# Tuning a minibinder against a bacterial pyrophosphokinase

The target is 2-amino-4-hydroxy-6-hydroxymethyldihydropteridine pyrophosphokinase, a bacterial enzyme of folate synthesis. The site is a helix bearing both nonpolar and charged side chains, together with the loops beside it.

Target sequence: MKAYIGLGSNLGDRAGNLLLAVRGLMEAGLHVSRLSAIYETSPVGVSDQSPYLNMVAEIEISTITPSQILARMVRIEYLLGRRHKFLGTPRTADLDLLFYGDTKIDTEFLQVPHRNLHNRRFVLVPLCELSPHFIHPVEKKTVRDMLEQLDDNSMVERWDPNTNVDIDGTSDAPSPQSFSKSSNN

Starting sequence of the 65-residue helical binder: MKIDKEFKEFLEEFAREFVPPMKEDNLTDEELEEVLREIFSDISKAFNDKDIKFVLELLEELAEE

The two are predicted to dock like this:
Amino acid sequence: MKAYIGLGSNLGDRAGNLLLAVRGLMEAGLHVSRLSAIYETSPVGVSDQSPYLNMVAEIEISTITPSQILARMVRIEYLLGRRHKFLGTPRTADLDLLFYGDTKIDTEFLQVPHRNLHNRRFVLVPLCELSPHFIHPVEKKTVRDMLEQLDDNSMVERWDPNTNVDIDGTSDAPSPQSFSKSSNN
Amino acid sequence: MKIDKEFKEFLEEFAREFVPPMKEDNLTDEELEEVLREIFSDISKAFNDKDIKFVLELLEELAEE
């Protein structure tokens, strides 16, 4: 059974934060089977917000529950933000549980499928890259159909460190992203 | 009706998964309480002081195991 986790960062080394979050998922014992490309996205209606980098991770599920996944994701977010905890800074990465197979849970403390994913291009674009035919258990539409029918004009562009003037990681060693997504010869 | 029971089962499962690794990270009880208040505010604005006290009492029971 498959679960999908959305990852986003708009603070500091955004791509580095996403990779650390993916590493955190693996170290937390979650089986990460696939990763989408990283996309740069702009928030709609907020002029002073920095652009996000967004991606989606596919997880193989056997016995872990949605509540247990949530607890692990929240701990990862806390650990990634720990260096700034005494400064009251925002989280360096956001992790959201998008799908847990075809399970439906809609309570005050746990929502899967994620309540807003079907209205967000920055979620649907990377999710459609991985699983265009996956069916939303509430909307009864494929990911591709939801993306094509979406009336959201927000900018969602594939982010590629090999084409950027500034290498992600701010001039450190070669960016790991260039190894994951530069596939054409 | 199972609203209170379902919520308590969620909090117990969450606490059992979350708290032991955080104590291994050497957080004090005060730091752990502050972290839990921040996390529950992020998860749901419906969480309140009663919910936090329930989780903290559960943590004490788990620590005595």

Every structure and binding outcome here comes from computation, with nothing measured. Each variant is compared with the parent sequence, meaning the best design up to that point.

## 1. M1A+E17Q+A46E

The binder's Met1 has no stable contact, Glu17 in its first helix forms a salt bridge with the target's Arg72, and its loop residue Ala46 rests on the target's Glu108. Once these changes are made, the binder is predicted to grip more tightly than the parent sequence.

Gln17 gives up the salt bridge but lies against both Arg72 and Arg75 of the target, with a backbone hydrogen bond to the latter. Ala1 stays free, and Glu46 sits near Glu108 despite their like charges. Broader contact with the arginines may help, though no change is isolated. All three carry forward.

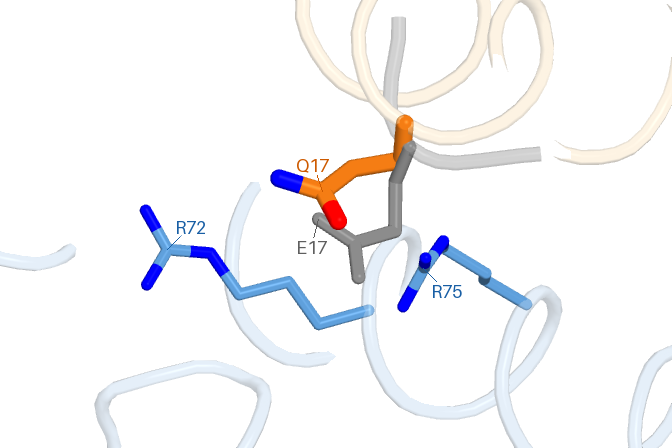
E17Q beside the target's Arg72 and Arg75, with the old binder overlaid on the new pose, the old side chain gray, the new one orange and target residues blue. Here and below, any dashes link polar atoms that lie close in one sampled model; some don't hold up in repeat predictions, and the text doesn't count them.

## 2. F10A

Phe10, in the binder's first helix, nestles among the target's Leu70, Ala71, Val74 and Phe109. With F10A, predicted affinity falls far below that of the parent sequence.

No reliable binding pose emerges. A methyl group probably leaves too much of this hydrophobic patch uncovered, and Phe10 stays.

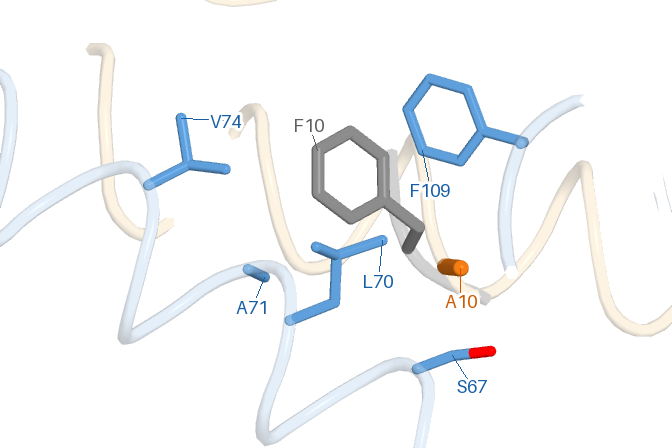
F10A with the target's Ser67, Leu70, Ala71, Val74 and Phe109.

## 3. D25E

Asp25, in the binder's first helix, hydrogen-bonds to the target's Tyr78 and forms a salt bridge with its Arg82. In the D25E variant, the modelled interaction is strengthened.

Glu25 keeps both bonds and also packs against Tyr78, as does the binder's Ile39. The extra methylene plausibly lets the side chain lie along the ring while its acid still reaches its partners. D25E joins the parent sequence.

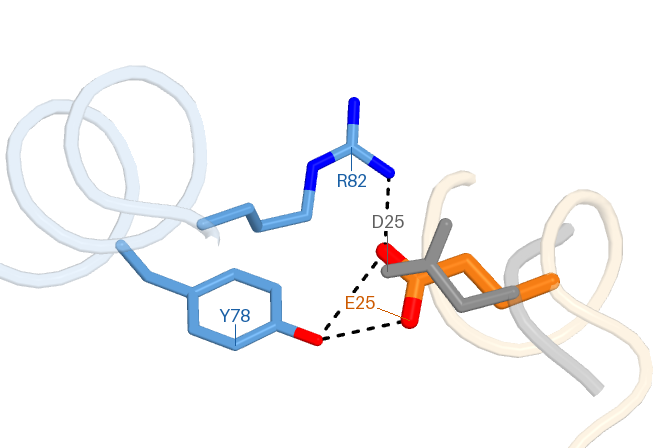
D25E with the target's Tyr78 and Arg82.

## 4. E9D+E13A+E25T

These changes all fall in the binder's first helix. Glu9 hydrogen-bonds to the target's Thr65, Glu13 pairs with its Arg72, and Glu25 engages its Tyr78 and Arg82. Against the target, this form is predicted to perform far worse than the parent sequence.

The binder cannot be placed with confidence. Each replacement is shorter and two lose their charge, so polar partners may be out of reach. The variant is dropped.

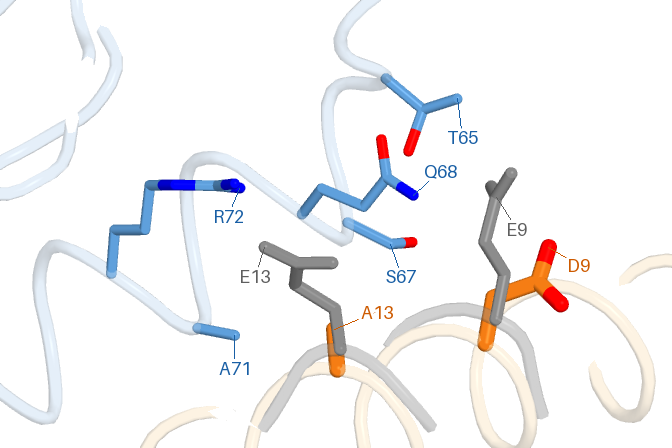
E13A and E9D with the target's Thr65, Ser67, Gln68, Ala71 and Arg72.

## 5. K45S

Lys45, in a binder loop, makes a backbone hydrogen bond to the target's Glu108. With serine here, the binder is expected to hold on about as tightly as the parent sequence.

Ser45 only grazes Glu108, suggesting that neither that bond nor the positive charge contributes much. The parent keeps Lys45.

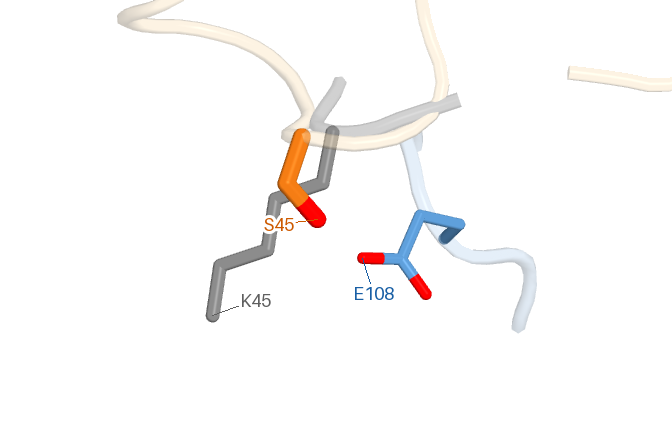
K45S beside the target's Glu108.

## 6. E6R+I39P+E46A

The binder's Glu6 lies on the target's Ile105 and Phe109, with a backbone hydrogen bond to Ser67. Its Ile39, in the second helix, touches the target's Tyr78, and its Glu46 touches Glu108. Predicted affinity for this variant is greatly diminished.

No dependable pose is found. Proline lacks the amide hydrogen that helices rely on, making I39P a plausible cause, but the other changes could contribute. None is kept.

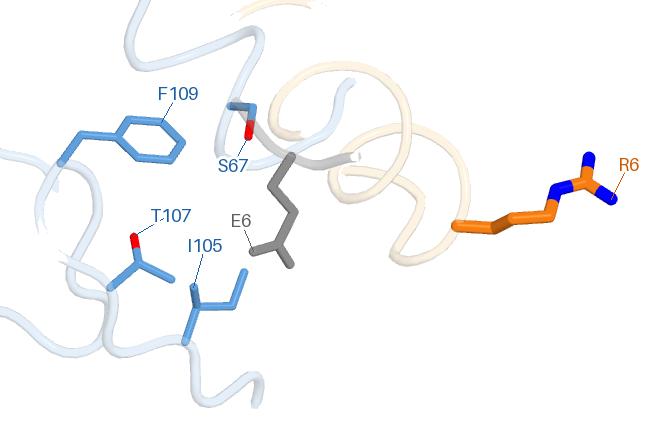
E6R overlaid on the earlier design's pose, near the target's Ser67, Ile105, Thr107 and Phe109.

## 7. F10L

The binder's Phe10, which covers the target's Leu70, Ala71, Val74 and Phe109, now becomes leucine. In this variant, the computed interaction is severely weakened.

As with alanine, the pose is uncertain. Hydrophobicity alone seems insufficient, and the patch probably needs the size and flat face of the ring. Phe10 remains.

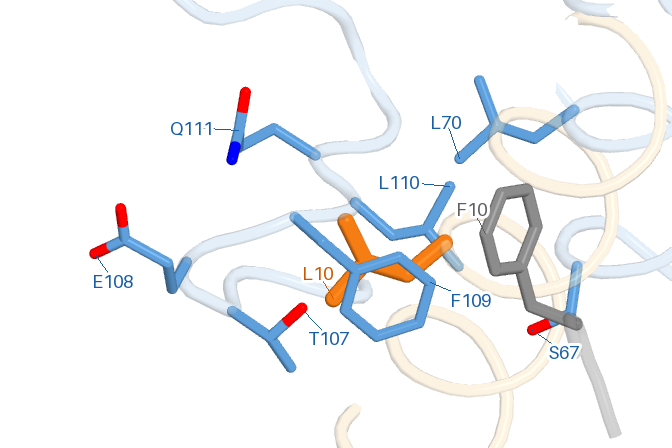
F10L overlaid on the earlier design's pose, near target residues including Leu70, Phe109 and Leu110.

## 8. F18I+V35T+E46Q

Phe18 and Val35 meet the target's Tyr78 from the binder's first and second helices, while Glu46 sits by the target's Glu108. This form is predicted to fare much worse than the parent sequence.

Ile18 and Thr35 still touch Tyr78, Ile18 also reaches the target's Arg75, and Gln46 hydrogen-bonds to Glu108. The binder's Glu25 stops packing on Tyr78. These contacts hardly explain so large a drop, though a smaller, more polar surface around the tyrosine may matter. The variant is set aside.

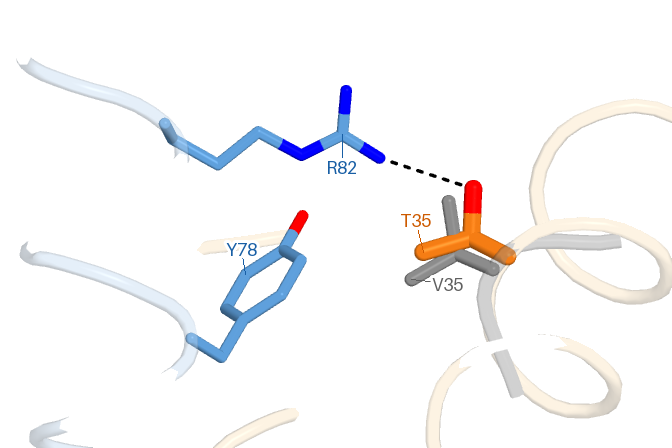
V35T with the target's Tyr78 and Arg82.

## 9. E9D+F10L+P21F

Along the binder's first helix, Glu9 bonds to the target's Thr65, Phe10 covers the patch around its Leu70, and Pro21 touches its Leu79. Once all three are changed, the predicted grip is far looser than the parent's.

No trustworthy pose results. F10L did the same alone, so little can be learned about the other two changes. The parent sequence stands.

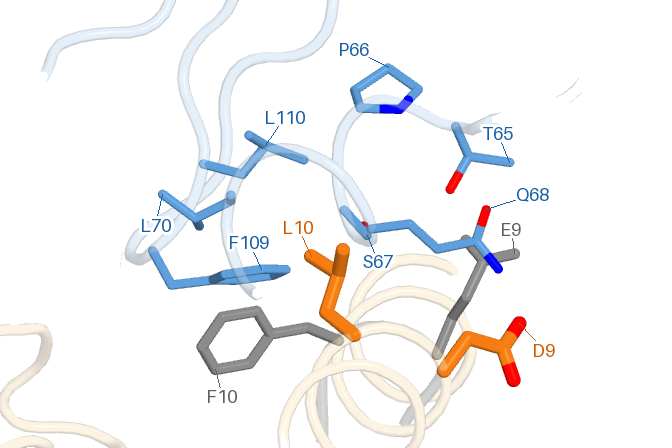
F10L and E9D overlaid on the earlier design's pose, near target residues including Thr65, Ser67, Leu70 and Phe109.

## 10. F7K

Phe7, early in the binder's first helix, leans on the target's Phe109. With F7K, predicted affinity improves greatly over the parent sequence.

Lys7 still touches Phe109, presumably through its hydrocarbon stem. The binder's Glu46 now packs on Phe109 and hydrogen-bonds to its backbone, and its Glu6 reaches the target's Leu110. A slimmer, flexible side chain may let the neighbors settle more closely against this loop. F7K is carried forward.

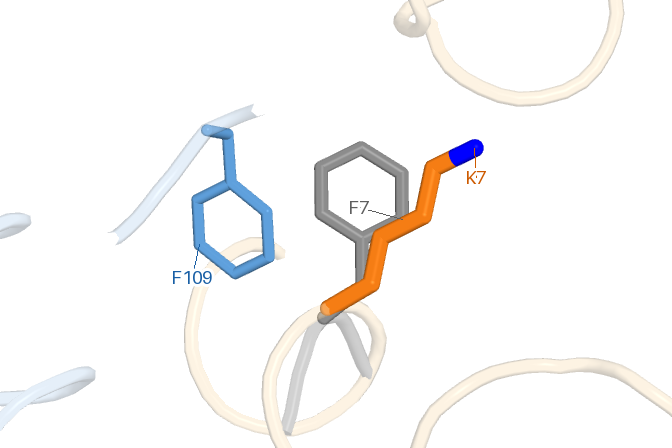
F7K beside the target's Phe109.

## 11. I3H+E6L+K8E

In the binder's first helix, Ile3 and Lys8 have no lasting target contact. Glu6 touches the target's Phe109 and Leu110 and makes a backbone hydrogen bond to its Ser67. In this variant, the interaction is predicted to be stronger.

His3 reaches the target's Thr107, while Glu8 stays free. Leu6 keeps the backbone bond and lies on the target's Ile105 and Phe109. Leucine would seem to suit that nonpolar surface better than an acid, but the credit cannot be divided. All three changes enter the parent sequence.

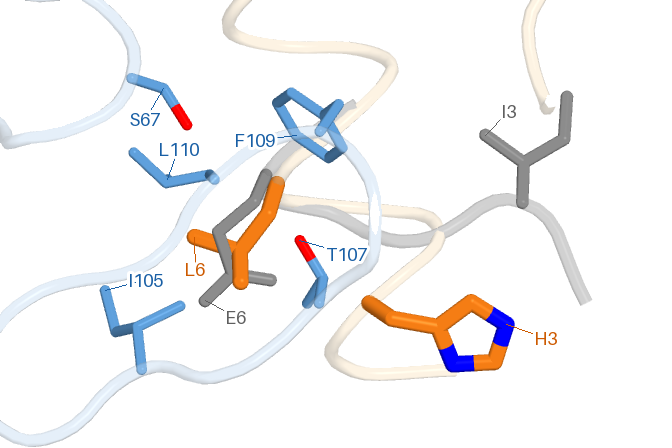
E6L and I3H with the target's Ser67, Ile105, Thr107, Phe109 and Leu110.

## 12. E9K+Q17A+S44L

The binder's Glu9 bonds to the target's Thr65, its Gln17 spans Arg72 and Arg75, and its loop residue Ser44 touches Phe109. Against the target, this form is expected to do far worse than the parent sequence.

Its placement is unreliable. The charge reversal, the lost cover over the arginines or added bulk beside Phe109 could each be responsible. The changes are discarded.

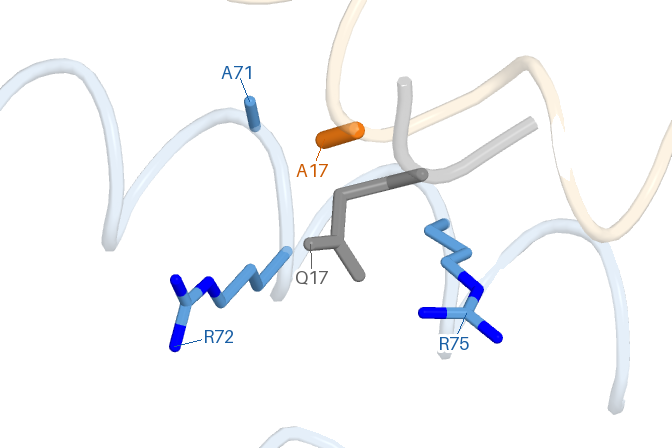
Q17A with the target's Ala71, Arg72 and Arg75.

## 13. E13L

Glu13, in the binder's first helix, lies on the target's Gln68 and Ala71 and forms a salt bridge with Arg72. With leucine in its place, the binder is predicted to grip much more loosely.

Leu13 touches the target's Ser67 and Gln68 but cannot pair with Arg72. Although contacts appear elsewhere, the binder's Leu6 and Glu9 lose their hydrogen bonds, suggesting that the salt bridge helps position the helix. Glu13 is kept.

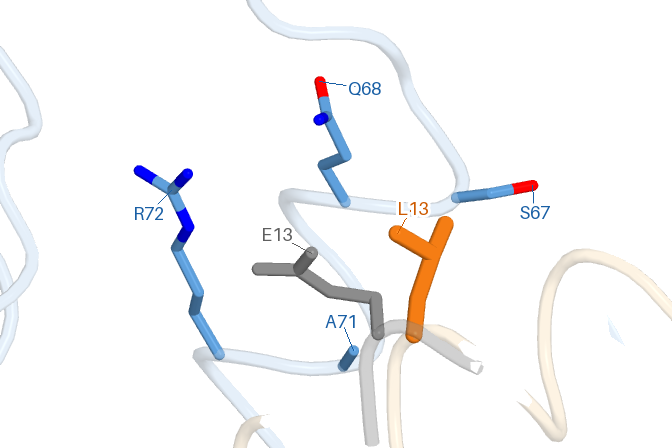
E13L with the target's Ser67, Gln68, Ala71 and Arg72.

## 14. K2T+I39Q+E64A

The binder's Lys2 and Glu64, near opposite ends of the chain, have no regular target contact, while its Ile39 touches the target's Tyr78. Predicted affinity stays about level with the parent sequence.

Gln39 still packs on Tyr78, the binder's Met22 joins it, and Thr2 and Ala64 remain free. Position 39 apparently tolerates a polar tip. The parent is unchanged.

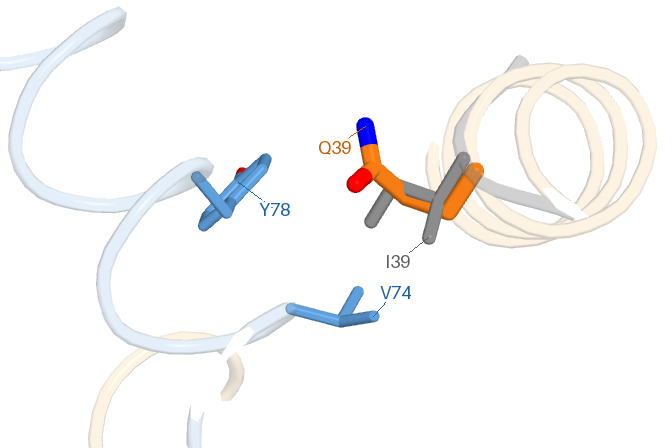
I39Q with the target's Val74 and Tyr78.

## 15. R16I

Arg16 sits in the binder's first helix without consistently touching the target. In the R16I variant, the modelled interaction is preserved.

Ile16 makes no stable contact either, which probably explains the indifference to its chemistry. Arg16 stays.

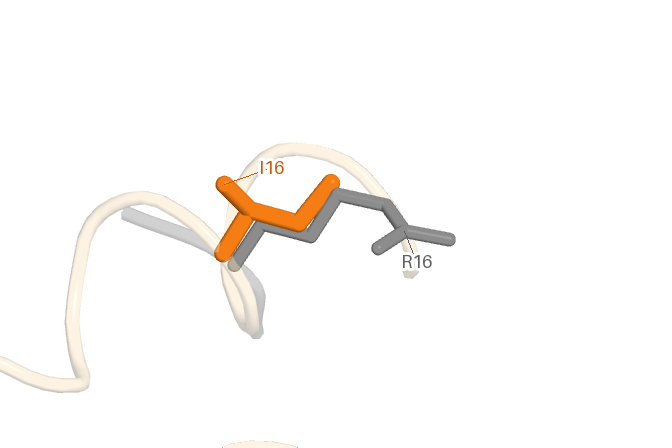
R16I, with no target residue close enough to be drawn.

## 16. H3T+F18L+E25L

In the binder's first helix, His3 touches the target's Thr107, Phe18 and Glu25 pack on its Tyr78, and Glu25 also hydrogen-bonds to that tyrosine. This form is predicted to perform far below the parent sequence.

Thr3 still meets Thr107, but Leu18 merely brushes the target's Leu79, and Leu25 lies against its Arg83 and His84. The binder's Glu46 also loses its bond to the Phe109 backbone. Both leucines leaving Tyr78 is a likely cause, though neither is tested alone. The variant is not kept.

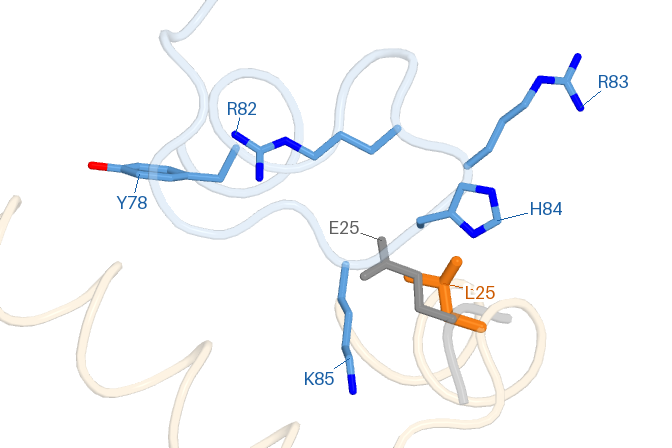
E25L with the target's Tyr78, Arg82, Arg83, His84 and Lys85.

## 17. L6P

The binder's Leu6 rests on the target's Ile105 and Phe109, with a backbone hydrogen bond to Ser67. Once it becomes proline, the predicted grip is looser than the parent's.

Pro6 keeps the bond and the Phe109 contact but no longer reaches Ile105. Its shorter reach and possible strain on the helix may account for the loss. Leu6 is retained.

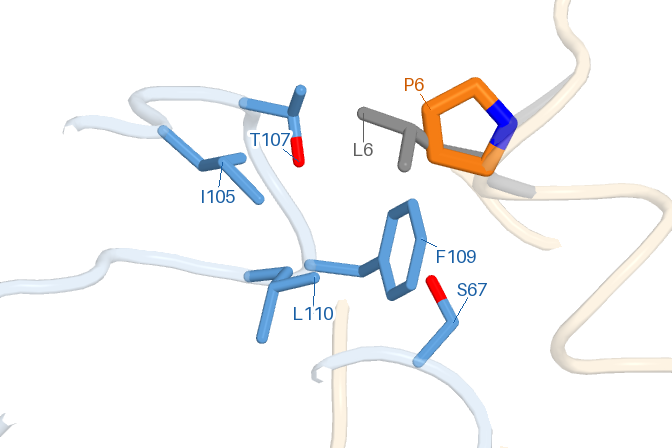
L6P with the target's Ser67, Ile105, Thr107, Phe109 and Leu110.

## What this target wants from a binder

The best design is variant 11, which carries M1A+I3H+E6L+F7K+K8E+E17Q+D25E+A46E. It is predicted to bind far better than the starting design, with a confidently modelled interface.

Final sequence: AKHDKLKEEFLEEFARQFVPPMKEENLTDEELEEVLREIFSDISKEFNDKDIKFVLELLEELAEE

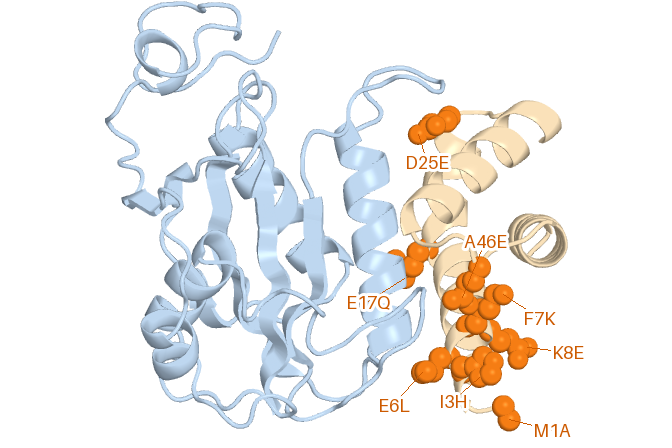
The final complex, with the target pale blue, the binder pale orange and side chains that differ from the start as orange spheres.

The predictions favor a binder whose first helix carries most of the interface. Single changes give the clearest guidance: phenylalanine at position 10 for the target's Leu70, Ala71 and Phe109, glutamate at 13 for its Arg72, and glutamate over aspartate at 25 for its Tyr78. Beside the target's Phe109, position 7 does much better with lysine than with phenylalanine.

Combined changes lend less certain support to binder residues His3 by the target's Thr107, Leu6 on its Ile105, Gln17 across its arginines and Glu46 at its Phe109 backbone. They also favor keeping the binder's Glu9 for the target's Thr65, and its Phe18 and Val35 around Tyr78. Binder positions 2, 16, 45 and 64 appear tolerant, and 39 accepts glutamine.

The predictions argue against shrinking the binder's Phe10, making position 13 nonpolar or placing proline at 6. More tentatively, they discourage proline at 39 and any thinning of the side chains that surround the target's Tyr78.